Minibinder design notes: hydrogenase transcriptional regulatory protein hupR1

The target was the hydrogenase transcriptional regulatory protein hupR1 from Planctomycetia, in a sequence that may be one domain of the full protein. The binder was a 63-residue minibinder, and replacements were tried on the working design, meaning the best version so far. Nothing here was measured in a lab: the structures were computed, and each effect was called from a structure prediction model's interface score.

Target sequence: MTSRILFVDDEGIVLKSLNRALSTTYDITTAYSAEEALGLLADQKFAVIVTDMRMPGGDGMWLIRKASEICSHCQFIVLTGNCDDATRENAMATGKVFAFLNKPCPIELLEEQIEKAIAARMEAYQV
Starting design: SEAELERRYAALLAQLAELEAEAEEREEAGDYTEEVREEFMEQLYNLFQAIYRVKEKIRRAAQ

Folding the sequences together gives this model.
Amino acid sequence: MTSRILFVDDEGIVLKSLNRALSTTYDITTAYSAEEALGLLADQKFAVIVTDMRMPGGDGMWLIRKASEICSHCQFIVLTGNCDDATRENAMATGKVFAFLNKPCPIELLEEQIEKAIAARMEAYQV
Amino acid sequence: SEAELERRYAALLAQLAELEAEAEEREEAGDYTEEVREEFMEQLYNLFQAIYRVKEKIRRAAQ
Repeated sequence: MTSRILFVDDEGIVLKSLNRALSTTYDITTAYSAEEALGLLADQKFAVIVTDMRMPGGDGMWLIRKASEICSHCQFIVLTGNCDDATRENAMATGKVFAFLNKPCPIELLEEQIEKAIAARMEAYQV
Repeated sequence: SEAELERRYAALLAQLAELEAEAEEREEAGDYTEEVREEFMEQLYNLFQAIYRVKEKIRRAAQ
């Protein structure tokens, strides 16, 4: 079975490029906004959600908080180009953020973090 | 200026679209070798770097 990953970014060509880079390994679903991403999370399960921190209409922090209300096992990887300590601390306090990655993020590093998040999720489910 | 930043942002997105189109063409032709993939990934990283920096400058100019 191929792991399902949700990518959230407001730029369509960026999402298309990430899909090309990673779709041989993962079942990729994309969302153009935090609001669209939240709608998908209400209907589908994803192993990892990779989101931009800053997006029009609702940021990554908003998405993480709202997703926590409907998905107890959601794991986020946050991509940020400008993250102060307070912003990082607020996101980490949700308990849903597996990793923060600085933009620009090499695709190889992103793949590594996705694999680690999947492995951590599997451990959390084991009885 | 903000107009210059927006023009640069659009140009970078156009470059990314060209990169994606080239990769797609190679894939459809059966010529998407590991070497081509490695070049795509390197150029993708460089474009992402430029795109994110300009996008942040635009956001700051709009504040």

The starting design placed two helices, joined by a loop, against the target. In the model, helix 1 of the binder ran along the target helix that carries I13, V14, K16, S17 and R20. The binder's L16 and A17 touched I13, while its acids E20, E24 and E27 formed salt bridges with the target's basic K16 and R20. Near the start of helix 1, the binder's Y9 hydrogen-bonded to the target's E11. Helix 2 was greasier. Its F40, M41, L44 and F48 covered R20, A21, S17, I107, V14 and L18 of the target, and its Y45 and Q49 lay on the loop of K103, P104, C105 and P106. The binder's R37 hydrogen-bonded to the backbone of A21, and K55 formed a salt bridge with D10. One blemish was the binder's R59, which sat close to the target's R54, a like charge.

The first mutant combined L16I, A23L and E56D, and it was predicted to bind worse than the starting design. In the working design, L16 touched the target's I13 and V14, A23 lay against R20, and E56 made only a slight contact with N82. The model gave none of the three new side chains a dependable position. The changes in shape and size may have disturbed a close fit, but the trio cannot be separated. All three were dropped.

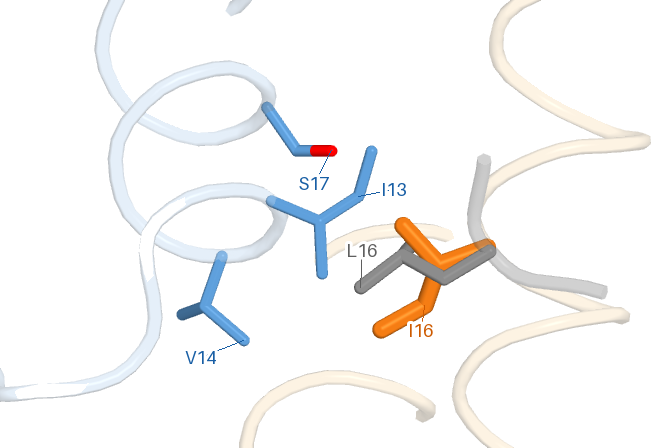
Close-up of L16I in the binder, with the old side chain in gray, the new one in orange and the target's I13, V14 and S17 in blue. Each close-up shows one of several predicted models, with close polar atoms joined by dashes; some don't hold up in repeat predictions, and the text doesn't count them.

The next mutant carried Y45P alone, and the calculation saw practically no change. Y45, on helix 2, had covered the target's P104, C105 and P106. P45 kept no steady contact with the target, and nearby L44 lost its touch on S17. The tyrosine's contacts therefore seem to have counted for little in the prediction. With no gain to show, Y45 stayed.

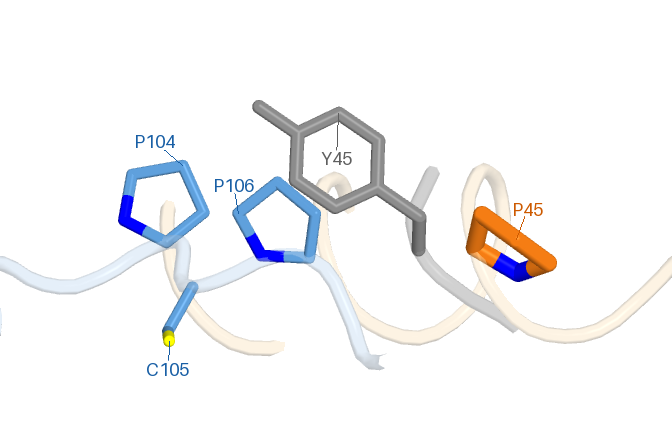
Close-up of Y45P in the binder, with the target's P104, C105 and P106.

E24D and F40W were then made together, and the modelled interaction came out about as strong as before. D24 held the salt bridge with the target's K16 and added one with R20. W40 still covered R20 and also reached S17 and A21, while the binder's E20 picked up contacts with S17. Both replacements kept the character of the originals, an acid for an acid and an aromatic for an aromatic, which may be why little moved. The working design was left as it was.

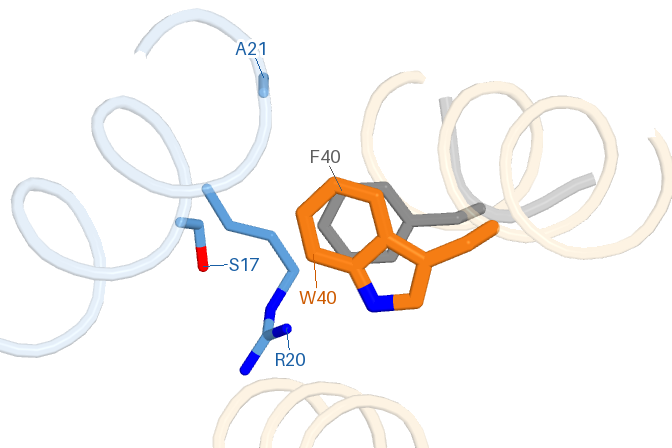
Close-up of F40W in the binder, with the target's S17, R20 and A21.

A mutant with E20A and R59P was disfavored by the calculation. E20 sat in the middle of helix 1, touching the target's I13, K16 and R20 and forming a salt bridge with R20. Alanine has no charge to offer there, a likely part of the loss. R59P took away the like charge near R54, but neither new residue was placed with confidence, and their effects cannot be told apart. Both were rejected.

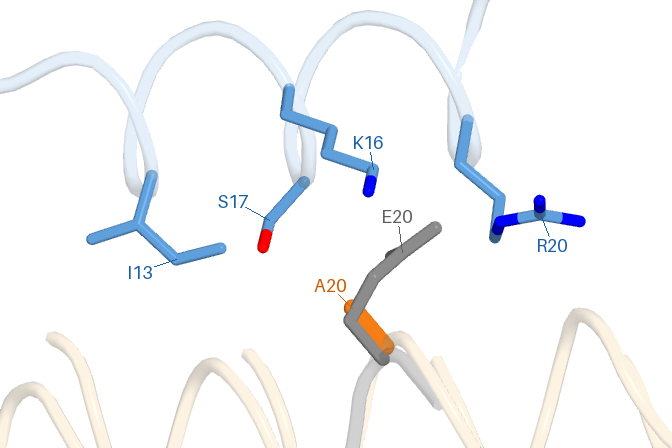
Close-up of E20A in the binder, with the target's I13, K16, S17 and R20.

Next, E20R was tried by itself, and it was predicted to destabilize the complex. It put a positive charge where the acid had faced the target's K16 and R20, so repulsion is the probable reason. The model offered no trustworthy position for the arginine. E20 was retained.

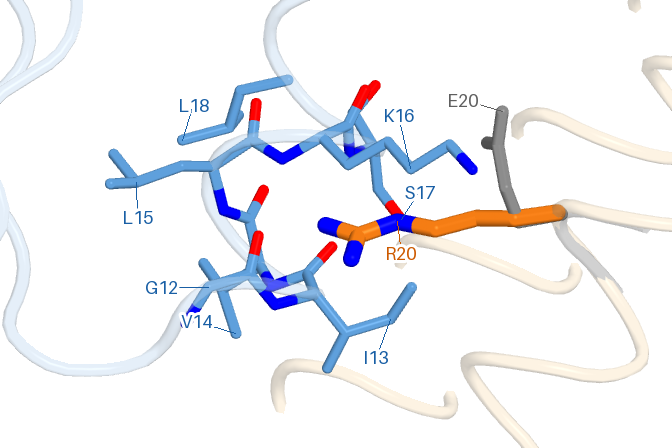
Close-up of E20R laid onto the earlier design's pose, with the target's G12, I13, V14, L15, K16, S17 and L18.

L13F, A17K and E20I were combined in the following mutant, which was computed to be unfavorable. In the working design, L13 touched the target's E11, A17 touched I13, and E20 paired with R20. E20I gave up that salt bridge, and A17K brought a positive charge to a helix face opposite basic residues; either could have hurt. None of the three was confidently placed, so the blame cannot be divided. The working design remained the starting sequence.

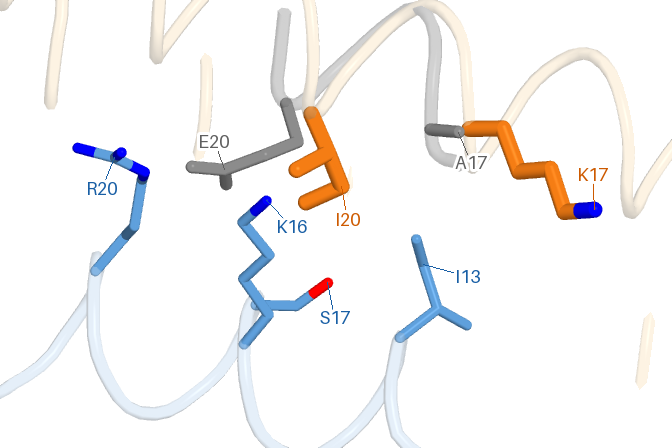
Close-up of E20I and A17K in the binder, with the target's I13, K16, S17 and R20.

The M41V mutant was predicted to bind better. M41, on helix 2, had rested on the target's A21 and I107, and V41 rested on the same two residues. The contact list does not explain the gain, though a smaller, stiffer side chain may simply have fitted this greasy spot more neatly. M41V was carried forward.

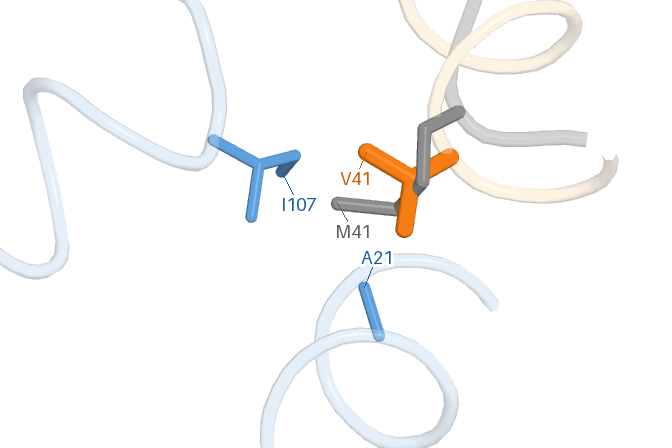
Close-up of M41V in the binder, with the target's A21 and I107.

E20R was repeated, now with V41 in place, and the calculation disfavored it strongly. The working design still had E20 against I13, K16 and R20, with its salt bridge to R20. As before, the arginine had no reliable position, and a positive charge beside K16 and R20 remains the likeliest problem. E20 stayed.

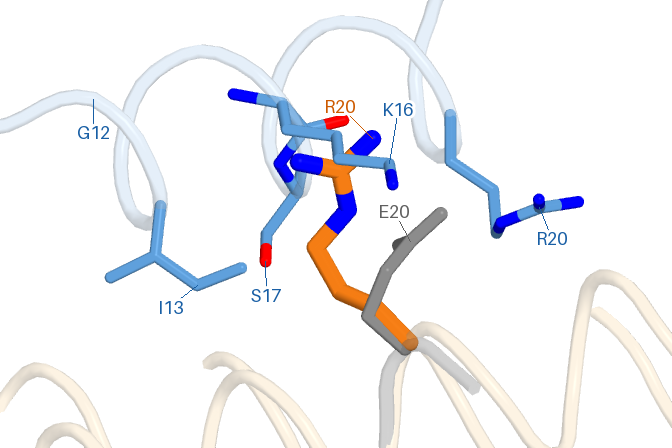
Close-up of E20R laid onto the earlier design's pose, with the target's G12, I13, K16, S17 and R20.

Y45P came back, this time paired with Q49A, and the modelled interaction got stronger. P45 now lay against the target's C105 and P106, giving up only P104, while A49 kept the contact with P104 that Q49 had made. The binder's F48 also gained a contact with S17. Two small, uncharged residues may suit this proline-containing loop. Y45P alone had made no difference earlier, but that was before M41V, so the gain cannot be pinned on Q49A. Both replacements joined the working design.

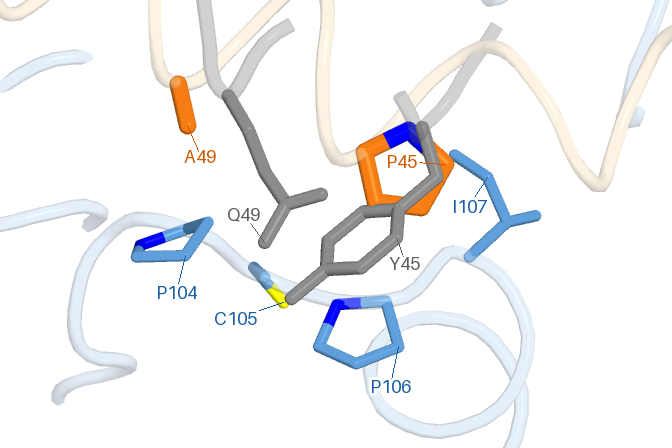
Close-up of Y45P and Q49A in the binder, with the target's P104, C105, P106 and I107.

The E20H mutant was predicted to bind worse. H20 was well placed: it touched the target's I13, K16, S17 and R20 and hydrogen-bonded to S17 and R20. What it lacked was the acid's full negative charge, and the salt bridge with R20 was gone. E24 and K55 of the binder gained salt bridges with R20 and E11, but L16 lost V14 and A17 lost I13. Apparently, new hydrogen bonds did not make up for the missing charge. E20 was kept.

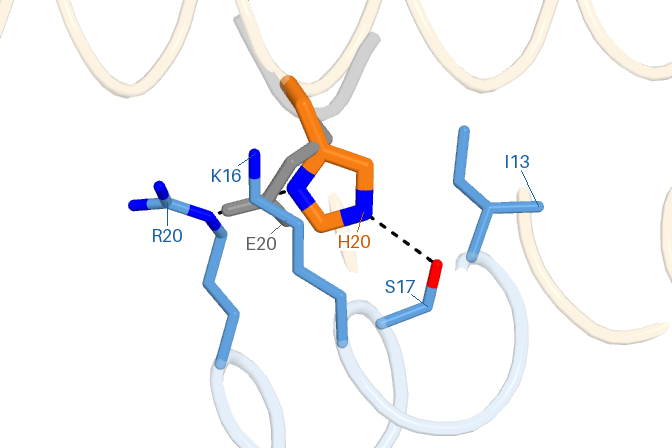
Close-up of E20H in the binder, with the target's I13, K16, S17 and R20.

With A17F, the computed result was essentially level with the working design. A17 had touched the target's I13, and F17 touched the same residue. The much larger ring was tolerated, but it reached no additional target residue, which may be why it brought no benefit. A17 was left in place.

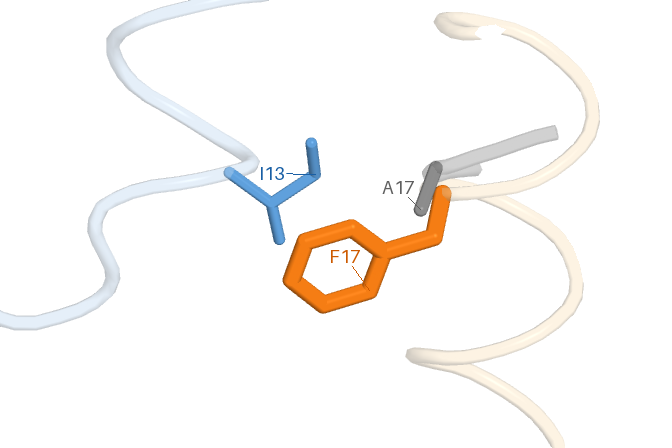
Close-up of A17F in the binder, with the target's I13.

V41W and P45I were introduced together, and the mutant was predicted to destabilize the complex severely. V41 had been resting on the target's A21 and I107, and P45 on C105 and P106. Neither new side chain had a confident position. Tryptophan is far bulkier than valine and may have been too large for its place, though the part played by P45I is unknown. V41 and P45 both stayed.

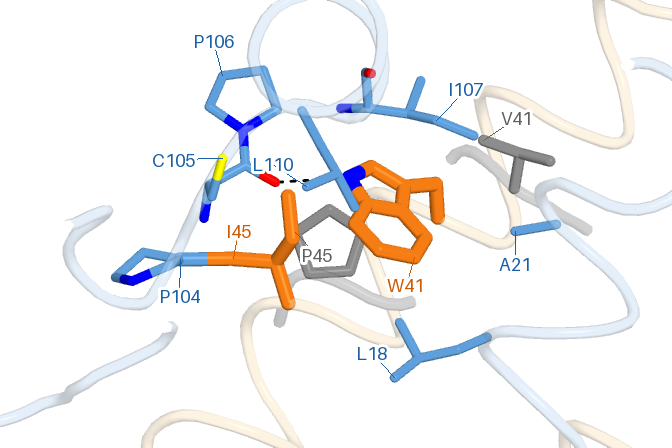
Close-up of V41W and P45I in the binder, with the target's L18, A21, P104, C105, P106, I107 and L110.

V41L, a gentler change at the same position, was also computed to be unfavorable. L41 kept A21 but lost I107, and the binder's L44 lost its contact with S17. Leucine is as greasy as valine, so the difference probably lay in size and shape. The working design kept V41.

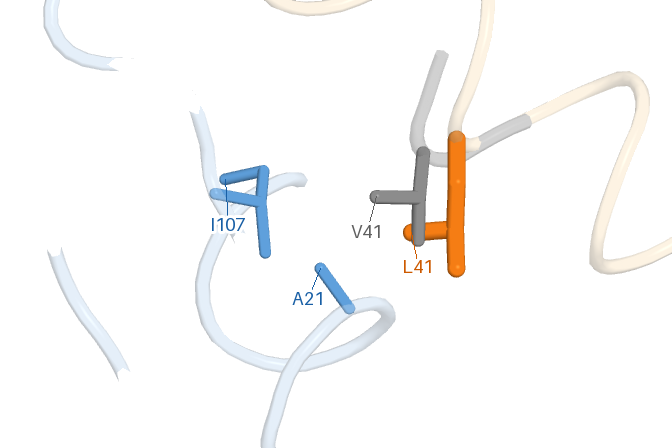
Close-up of V41L in the binder, with the target's A21 and I107.

The Y9H mutant was strongly favored by the calculation. Y9 had both hydrogen-bonded to the target's E11 and rested against it; H9 kept only the hydrogen bond. Elsewhere, the binder's P45 regained P104, A49 reached K103, and Y52 touched D52. A smaller, more polar ring may suit the acidic E11, but these contacts do not account for so large an effect. Y9H was carried forward.

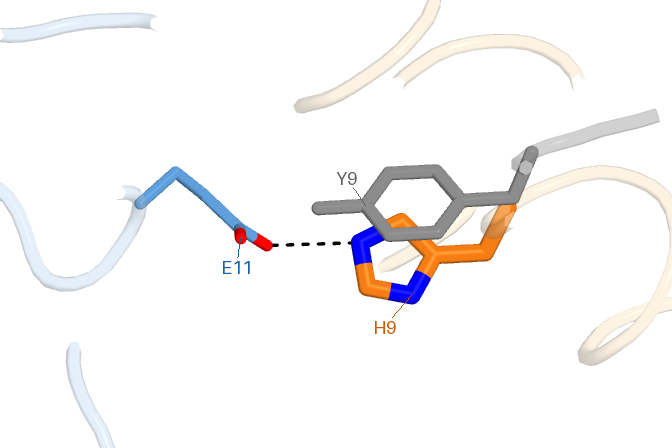
Close-up of Y9H in the binder, with the target's E11.

E20D, Y32W and Y52S were made as a set, and the set was predicted to bind better. D20 stayed an acid, with salt bridges to both K16 and R20 of the target. W32, in the loop between the helices, lay on R20 as Y32 had. S52 gave up the tyrosine's broad contacts with D52, R54, T80, G81 and K103, and its hydrogen bonds to T80 and the backbone of G81, for a single hydrogen bond to K103. Around them, E24 gained a contact with R20 and F40 one with A21, while A23 lost R20 and F48 lost S17. Keeping the negative charge at position 20 fits the earlier results there, but no single replacement can be credited. All three entered the working design.

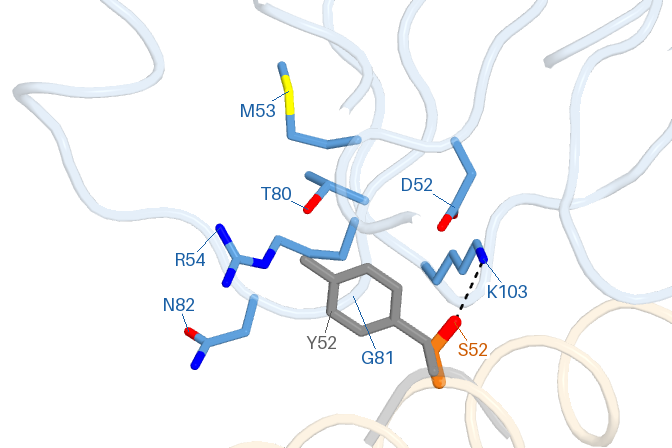
Close-up of Y52S in the binder, with the target's D52, M53, R54, T80, G81, N82 and K103.

E27Q left the predicted binding about where it was. E27, on helix 1, had formed a salt bridge with the target's R20; Q27 hydrogen-bonded to R20 and rested against it instead. A polar side chain was seemingly enough here, perhaps because other acids in the binder already served R20. E27 was retained.

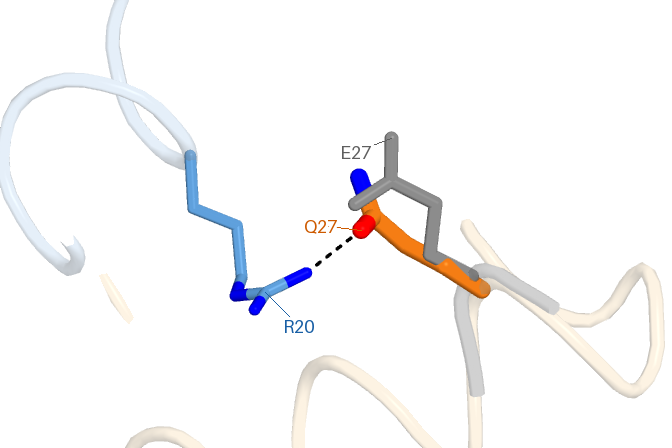
Close-up of E27Q in the binder, with the target's R20.

The A17Y mutant, last of the series, was rated on a par with the working design. Y17 touched the target's I13, just as A17 did. As with phenylalanine, a larger ring found no further target residue to touch. A17 stayed.

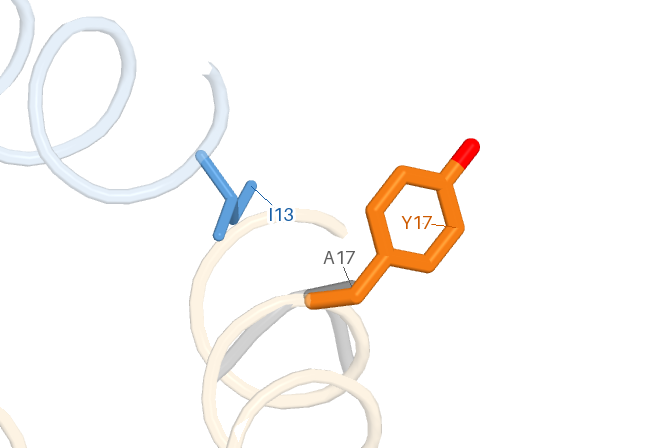
Close-up of A17Y in the binder, with the target's I13.

The overall best was therefore the design carrying Y9H, E20D, Y32W, M41V, Y45P, Q49A and Y52S, which was predicted to bind far better than the starting design.

Final design: SEAELERRHAALLAQLAELDAEAEEREEAGDWTEEVREEFVEQLPNLFAAISRVKEKIRRAAQ

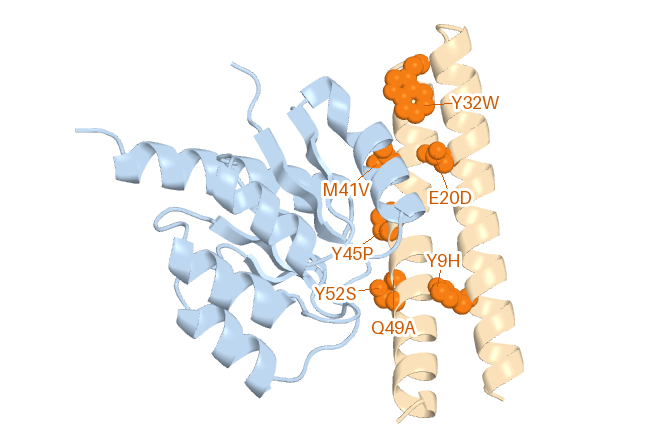
The whole final complex, with the target in pale blue, the binder in pale orange and the side chains that differ from the start as orange spheres.

For this target, the predictions favored a binder with an acidic stripe on helix 1 and a compact, greasy face on helix 2. The stripe answers the target's K16 and R20. Position 20 matters most: arginine and histidine each did worse there alone, alanine and isoleucine did worse in groups, and aspartate appeared in a favored set. Position 24 made salt bridges as either acid, while position 27 accepted glutamine equally well. Beside the stripe, position 17 can be small or aromatic over I13; lysine there appeared only in a disfavored group.

On helix 2, position 41 called for valine against A21 and I107, with leucine worse and tryptophan far worse in a pair. Position 40 suited an aromatic over R20. Proline and alanine at 45 and 49 were favored together on the P104 to P106 loop. L44 and F48, which cover S17, I107, V14 and L18, were never varied, and neither were R37 and K55, whose modelled partners include the backbone of A21 and the acids E111, D10 and E11. They are sensible to keep, but untested. At position 9, histidine facing E11 was strongly favored, for reasons the contacts leave open.

The main things to avoid, on these predictions, are positive charge opposite K16 and R20 and extra bulk at position 41. The binder's R59 still sits near the target's R54, and since its only replacement came together with E20A, whether another residue would do better there remains an open question.